# Changing a minibinder against Cys-tRNA(Pro)/Cys-tRNA(Cys) deacylase

The surface that this minibinder covered on Cys-tRNA(Pro)/Cys-tRNA(Cys) deacylase combined strands, loops and a stretch of helix, with hydrophobic side chains bordered by aspartates and lysines. The structures were computed rather than measured, so every effect on binding described here is a prediction.

Target sequence: MAKKKKLKKTLVDQILDKAKIAHESLDFNGLDGELPAGIERSSIFKTLALIGDKTGPLIGIVPITEHLSEKKFAKVSANKKVSMIPQKDLEKTTGYIHGANNPVGIRQRHNFPIYIDQVALEMGQMIVSAGELKRSIRIDSQVLADFVSADFADIKE

Starting binder, 81 residues: EDEYVEFYEIFRRWLQRDAAAGSPEARRYLARQSEVFERFVAVRRRLRAGEASEELERLSERLEDELSAIFRAYFALRARQ

Predicted structure:
Amino acid sequence: MAKKKKLKKTLVDQILDKAKIAHESLDFNGLDGELPAGIERSSIFKTLALIGDKTGPLIGIVPITEHLSEKKFAKVSANKKVSMIPQKDLEKTTGYIHGANNPVGIRQRHNFPIYIDQVALEMGQMIVSAGELKRSIRIDSQVLADFVSADFADIKE
Amino acid sequence: EDEYVEFYEIFRRWLQRDAAAGSPEARRYLARQSEVFERFVAVRRRLRAGEASEELERLSERLEDELSAIFRAYFALRARQ
Repeated sequence: MAKKKKLKKTLVDQILDKAKIAHESLDFNGLDGELPAGIERSSIFKTLALIGDKTGPLIGIVPITEHLSEKKFAKVSANKKVSMIPQKDLEKTTGYIHGANNPVGIRQRHNFPIYIDQVALEMGQMIVSAGELKRSIRIDSQVLADFVSADFADIKE
Repeated sequence: EDEYVEFYEIFRRWLQRDAAAGSPEARRYLARQSEVFERFVAVRRRLRAGEASEELERLSERLEDELSAIFRAYFALRARQ
């Protein structure tokens, strides 16, 4: 009989559990780039950090299969232009390396405006990083947006 | 287009907005950032025009590191506000 491995809670899991927010903890370790059955790549979202010329820091969340549109994002965030924070500065600014950046951890530290692409609302659920490489959560999109005070908008190309 | 130049130009504009809003810290950071940024743009222009030298590439890296340090310091200041 195969012994089931117990998942260690990430800090994001702990934050959500403390707030009594329903979610599923996911572990992508040992999958060699493949996804578990029942998970589509388009339901996995990347959390991007930007600066806007009028607002300063901003967060945009889009599917990993898509690109954030800086033009659309500038418009919805009331900036003339926005630009990605260089990857080498991500950890020192957001507290997370590129593959671990996430809206839950960011909101714990900062009050930056957060925008989630509207496709997440259409999907109903979304997967975001749990703040550690290969660790994620699956969560109701509206519940996540409410918890992190994010807005849905059209921000992908 | 040079993505690094574009990022630090947008950072400069953010500093300009905060300085115009009356932040003395933003005014000081703007002065420091603008001095380094003007040198960085000049170096990046020479590299993009094909002037290849190890010395010029090292200068570009040093100026970008300085811009990055200025950005991180200002970001941390604003995160406390």

The binder's first helix laid F7 and I10 against the strands around target I51 and S83, while binder R13, W14 and R17 met the target loop from D53 to P57. Its third helix added F71 and F75 to the packing and turned polar side chains toward target K88, D89 and K92. Each trial changed the running best, initially the starting design, and was compared with it.

## Trial 1: R17P

Binder R17, in the first helix, rested against target K54 and hydrogen-bonded to its backbone. Changing it to proline had a negative predicted effect, and the starting design stayed in place.

P17 made no lasting contact with the target, and the salt bridge from binder R13 to target D53 disappeared. Proline cannot donate a hydrogen bond and tends to distort helices, either of which could have loosened the hold on this loop.

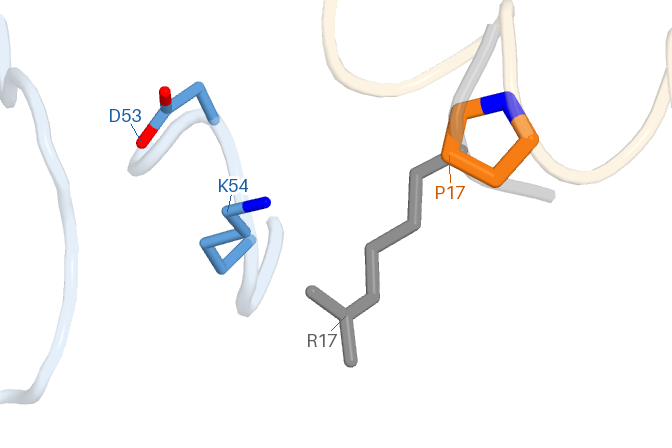
R17P beside target D53 and K54, with the old side chain in gray, the new one in orange and target residues in blue. Only one of the repeated predictions is pictured each time, with dashes for its possible hydrogen bonds; a bond that most other predictions lack is treated as absent in the text.

## Trial 2: F7I and S68H

Binder F7, which lay across target I51 and S83 through P86, became isoleucine, while binder S68, hydrogen-bonded to target D89, became histidine. The predicted effect was strongly negative, and both changes were dropped.

The binder could no longer be placed reliably on the target. Lost aromatic packing or crowding near target D89 could have been responsible, but the pair did not separate these possibilities.

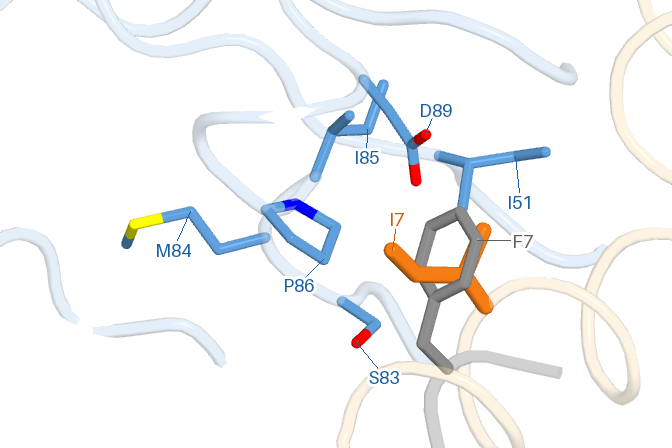
F7I with target I51, S83, M84, I85, P86 and D89.

## Trial 3: I10S

Serine replaced binder I10, which spanned two target segments, I51 to D53 and K81 to S83. This had a strongly negative predicted effect, so isoleucine stayed.

No dependable arrangement of the complex emerged. Small and polar, serine probably left too little nonpolar surface against the strands.

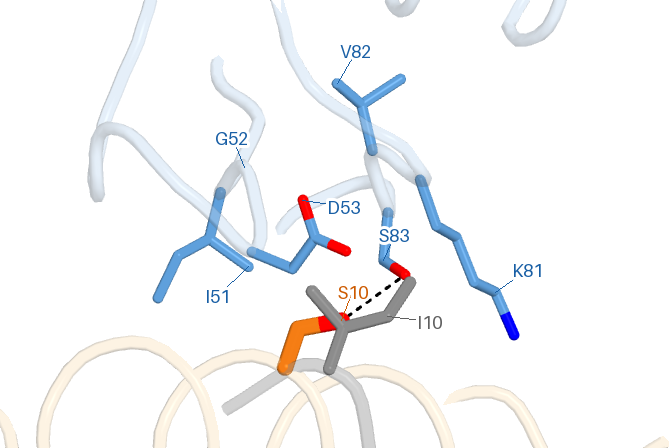
I10S among target I51 to D53 and K81 to S83.

## Trial 4: R72Y

In the third helix, binder R72 leaned on target D89 and K92 and formed a salt bridge with the aspartate. With tyrosine there, the predicted effect was negative, and the change was set aside.

Y72 touched only target K92. The neutral ring could not replace the charge pair, and a new hydrogen bond from binder Y8 to target D89 apparently did not make up the difference.

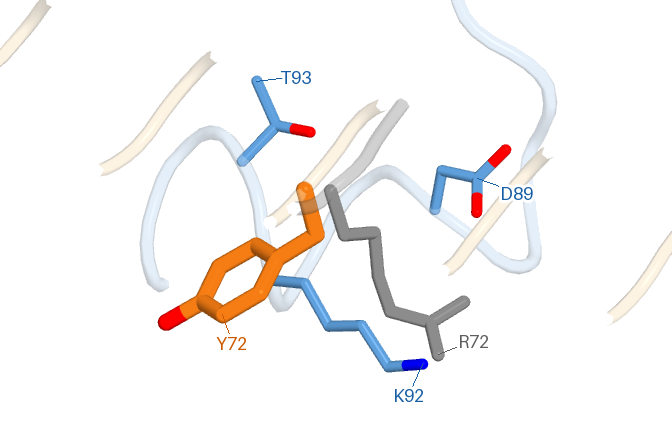
R72Y beside target D89, K92 and T93.

## Trial 5: S68Q

Binder S68, the third-helix residue hydrogen-bonded to target D89, was lengthened to glutamine. A strongly negative predicted effect left the running best as it was.

Q68 lay against target D89 without forming the bond. Glutamine can also donate hydrogen bonds, so the likely problem was reach: the short serine held its donor at a more suitable distance.

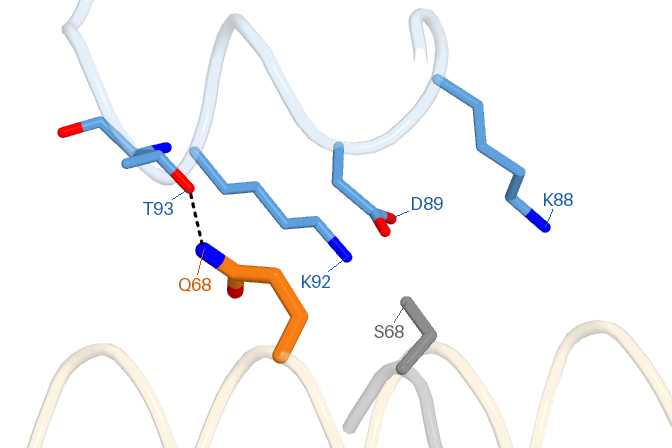
S68Q near target K88, D89, K92 and T93.

## Trial 6: A79R

Near the end of the third helix, binder A79 only grazed target H110. Arginine in its place gave a strongly negative predicted effect and was not kept.

R79 also just brushed target H110. Elsewhere, binder F71 left target T93, and binder R13 came near the like-charged target K81, but the contacts at the changed position did not explain so large a loss.

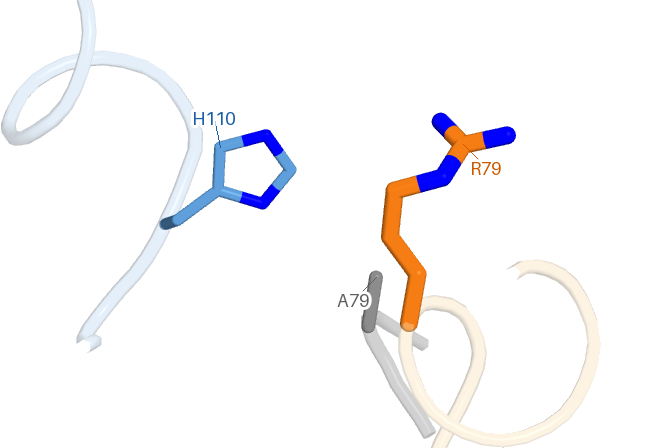
A79R next to target H110.

## Trial 7: R13Y and R72Y

Tyrosines replaced binder R13 and R72, which formed salt bridges with target D53 and D89, respectively. Together they had a strongly negative predicted effect, and neither was carried forward.

Y13 still lay against target D53 and Y72 against target K92, but both charge pairs were gone. Since R72Y alone had cost less, R13Y probably added to the damage.

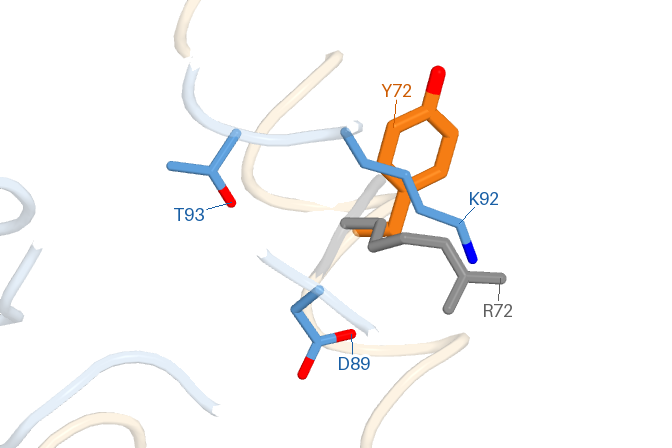
R72Y with target D89, K92 and T93.

## Trial 8: I10Y

Binder I10, seated on the strands around target G52 and V82, was enlarged to tyrosine. The predicted effect was sharply negative, and the starting design remained the running best.

The variant's position on the target was uncertain. A long, rigid ring may not have fitted where the helix ran close to the target backbone.

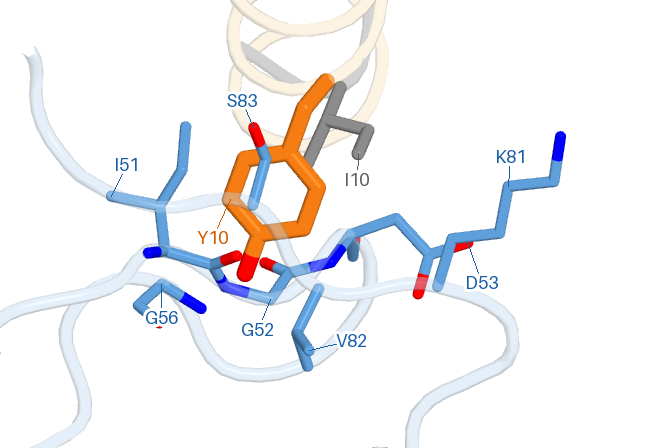
I10Y laid onto the earlier design's pose, with target I51 to D53, G56 and K81 to S83.

## Trial 9: R17H

Histidine replaced binder R17, which touched target K54 and hydrogen-bonded to its backbone. The predicted effect was positive, and this variant became the running best.

H17 preserved both interactions, so the contacts alone did not explain the gain. One possibility is that a shorter, mostly neutral side chain supplied the bond that proline had lost, without placing a positive charge beside the target lysine.

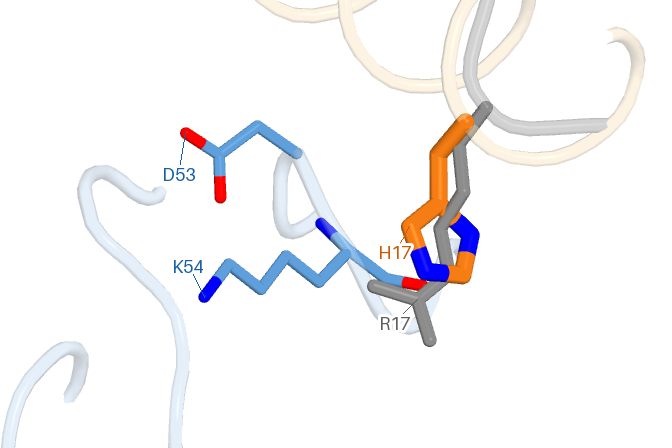
R17H beside target D53 and K54.

## Trial 10: I10W

In the design carrying H17, binder I10 still covered target I51 to D53 and K81 to S83. Tryptophan at this position produced a strongly negative predicted effect and was discarded.

As with tyrosine, the complex had no trustworthy arrangement. The even larger ring system probably exceeded the space between helix and strands.

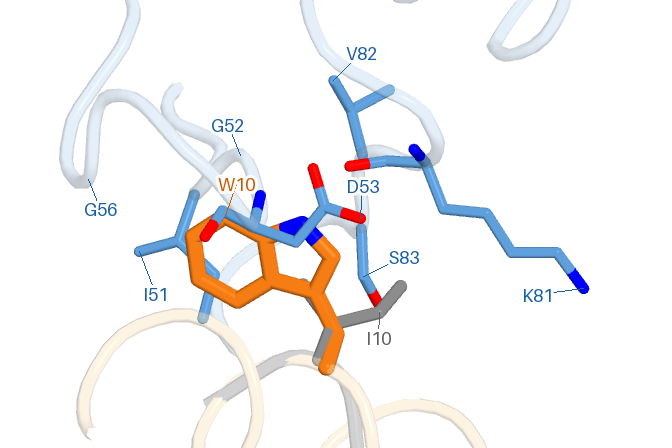
I10W laid onto the earlier design's pose, among target I51 to D53, G56 and K81 to S83.

## Trial 11: F11L

Binder F11, a first-helix residue that only skimmed target I51, became leucine. The predicted effect proved strongly negative, so phenylalanine was retained.

The binder's placement became unreliable, which so light a contact did not account for. The ring may have supported neighboring interface side chains or the binder's own fold.

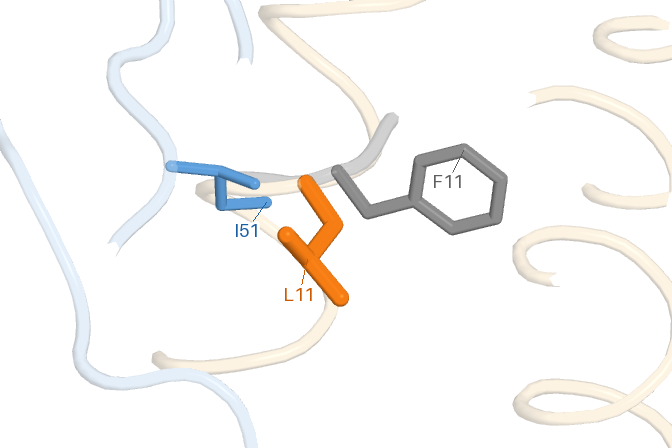
F11L laid onto the earlier design's pose, beside target I51.

## Trial 12: I10Q

Glutamine took the place of binder I10, which bridged the target strands carrying I51 and S83. Its predicted effect was negative, and the running best kept isoleucine.

Q10 touched target K81 and S83 and hydrogen-bonded to the K81 backbone, but gave up target I51 to D53. The new bond and a flexible side chain may explain why it cost less than serine or the aromatics, although it did not replace the hydrophobic packing.

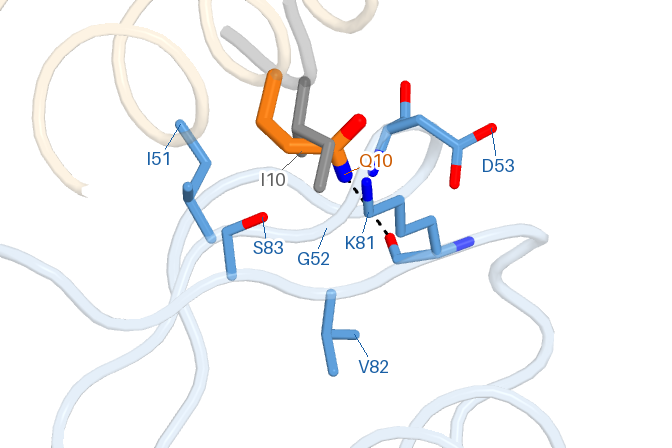
I10Q with target I51 to D53 and K81 to S83.

## Trial 13: F7Y

A change to tyrosine added a hydroxyl to binder F7, whose ring covered target I51 and S83 through P86. The predicted effect was roughly neutral, and the change was not adopted.

Y7 held on to target I51, I85 and P86 and hydrogen-bonded to D89, while leaving S83 and M84. Binder F71 also lost target I85 and T93, so the polar gain may have been offset by lost packing.

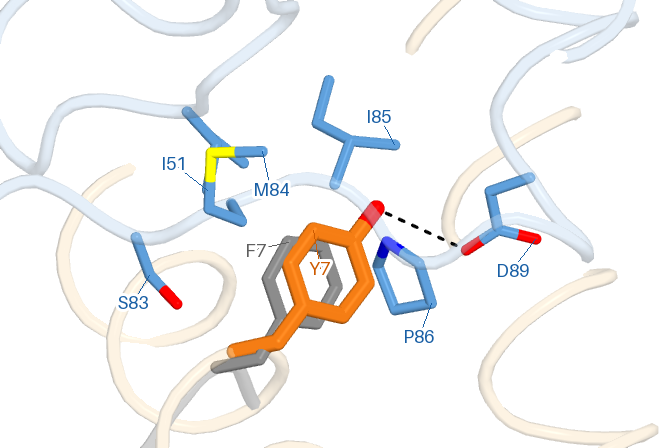
F7Y among target I51, S83 to P86 and D89.

## Trial 14: A79K

Binder A79, in glancing contact with target H110, was changed to lysine. With a predicted effect close to neutral, the running best did not change.

K79 settled against target H110, but binder F7 and F71 lost some packing, perhaps cancelling any benefit. Lysine's tolerance suggested that positive charge alone had not caused the earlier loss with arginine, though that trial preceded R17H.

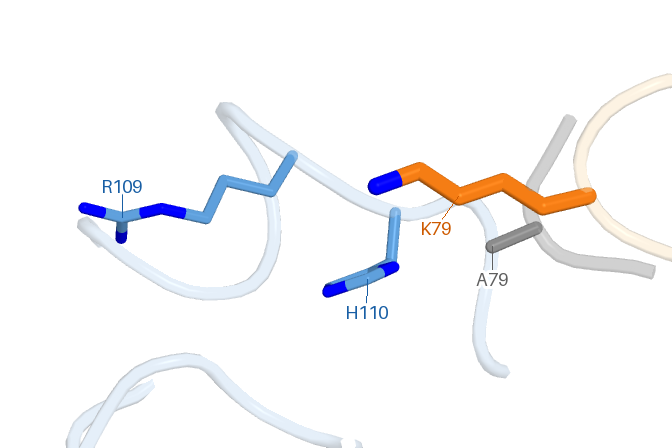
A79K near target R109 and H110.

## Trial 15: F75L

Leucine replaced binder F75, which reached from the third helix to target P57, T93 and F112. The change had a positive predicted effect and joined R17H in the running best.

L75 retained only target P57, while binder W14 gained target T55 and binder F7 and F71 shed some contacts. The smaller hydrophobic side chain may have let the helices settle more comfortably, but the contacts gave no clear explanation.

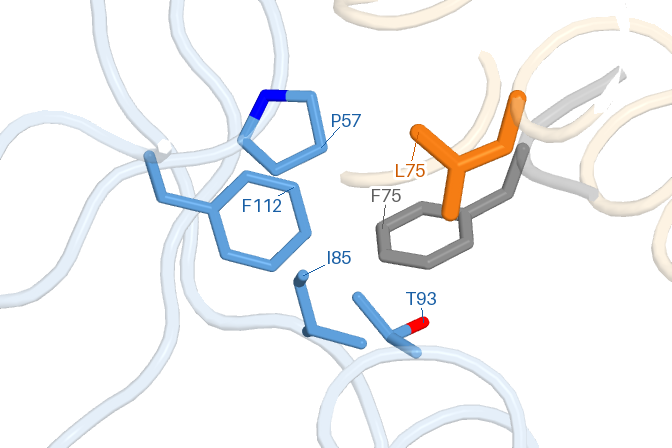
F75L with target P57, I85, T93 and F112.

## Trial 16: F71Y

Binder F71, which by now rested on target I51 and P57, became tyrosine. The predicted effect was essentially neutral, so the running best kept phenylalanine.

Y71 instead lay against target D89 and hydrogen-bonded to target T93. This looked like an even exchange of hydrophobic packing for a polar interaction.

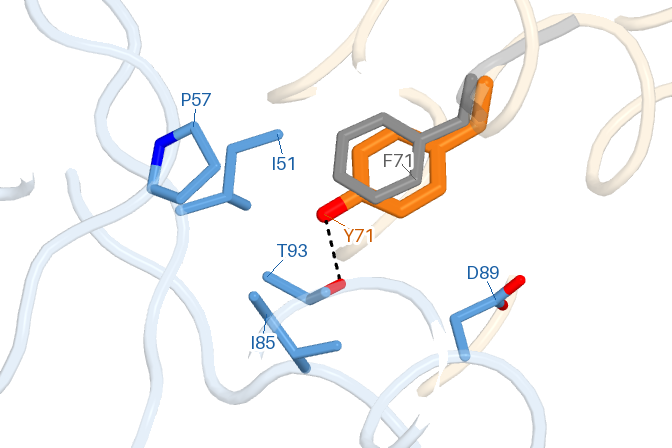
F71Y among target I51, P57, I85, D89 and T93.

## Trial 17: E6D and I10V

Binder E6, touching target S83 and near the like-charged target E70, was shortened to aspartate. Binder I10, on target I51 to D53, K81 and S83, was shortened to valine. The pair came out about neutral in predicted effect and was not kept.

D6 scarcely reached target S83, and V10 kept the isoleucine's contacts except target K81. Valine's similar branched, nonpolar shape probably preserved the fit, although the two changes could have masked each other.

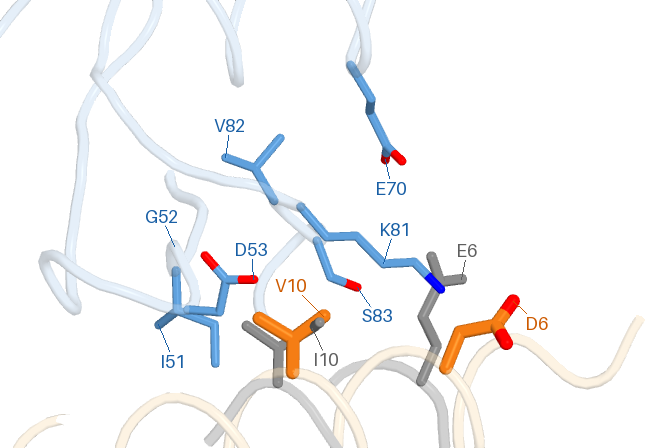
I10V and E6D with target I51 to D53, E70 and K81 to S83.

## Trial 18: F71Y and R72H

Tyrosine replaced binder F71, on target I51 and P57, and histidine replaced binder R72, which at this stage touched only target K92. The predicted effect was positive, and both changes entered the running best.

Y71 hydrogen-bonded to target T93, while H72 lay against target D89 and K92 and hydrogen-bonded to the aspartate. Arginine had already lost its salt bridge, so histidine probably restored a useful link. Because F71Y alone had been neutral, the gain appeared to need R72H, either by itself or together with the tyrosine.

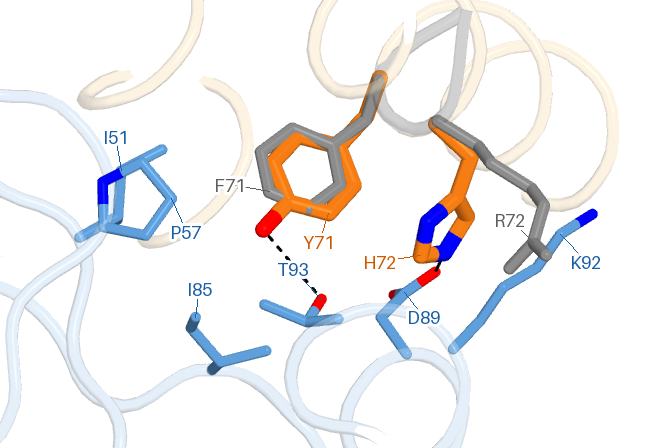
F71Y and R72H with target I51, P57, I85, D89, K92 and T93.

## Trial 19: I10V

Binder I10, now against target I51 to D53 and K81, was changed to valine on its own. The predicted effect was about neutral, and isoleucine stayed.

V10 kept those contacts and added target S83, while binder W14 reached target I51. This supported the idea that the site suited a compact, branched hydrophobic side chain.

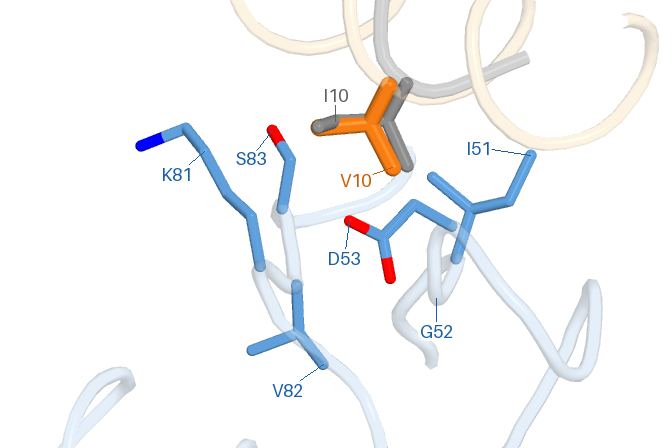
I10V among target I51 to D53 and K81 to S83.

## The design with R17H, F71Y, R72H and F75L

The best design overall came from trial 18. Relative to the start, its four changes together had a strongly positive predicted effect.

Final sequence: EDEYVEFYEIFRRWLQHDAAAGSPEARRYLARQSEVFERFVAVRRRLRAGEASEELERLSERLEDELSAIYHAYLALRARQ

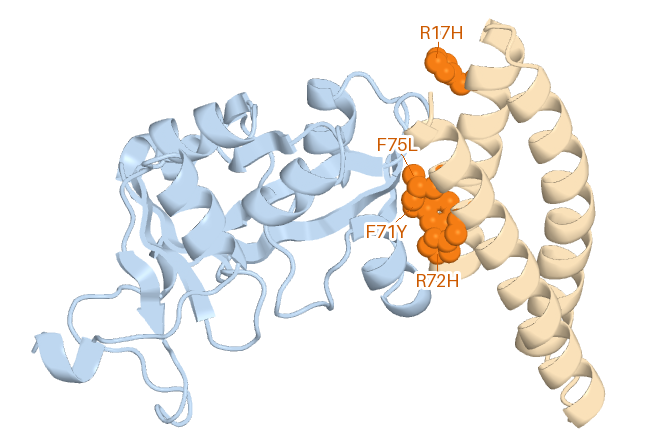
The whole final complex, with the target in pale blue, the binder in pale orange and side chains that differ from the start as orange spheres.

## What this target wants from a binder

The predictions favored a closely fitted hydrophobic center over target I51. Binder position 10 suited isoleucine or valine, position 7 accepted phenylalanine or tyrosine, and position 11 preferred phenylalanine to leucine despite its light contact. Along the target loop, binder W14, which was never varied, covered D53 and T55 to P57, and histidine was the best residue tried at binder position 17 for bonding to the target K54 backbone.

On the third helix, the models favored polar groups of suitable reach: serine at 68 and histidine at 72 for target D89, paired with tyrosine at 71 for target T93. Leucine was preferred to phenylalanine at 75, beside target P57. Binder E64 and D65 formed salt bridges with target K88 in both the starting and final designs, though their importance went untested.

The predictions argued against large aromatic or polar residues at binder position 10, proline at 17, glutamine at 68 and arginine at 79. They also disfavored giving up salt bridges to the target's aspartates for tyrosines that offered only packing.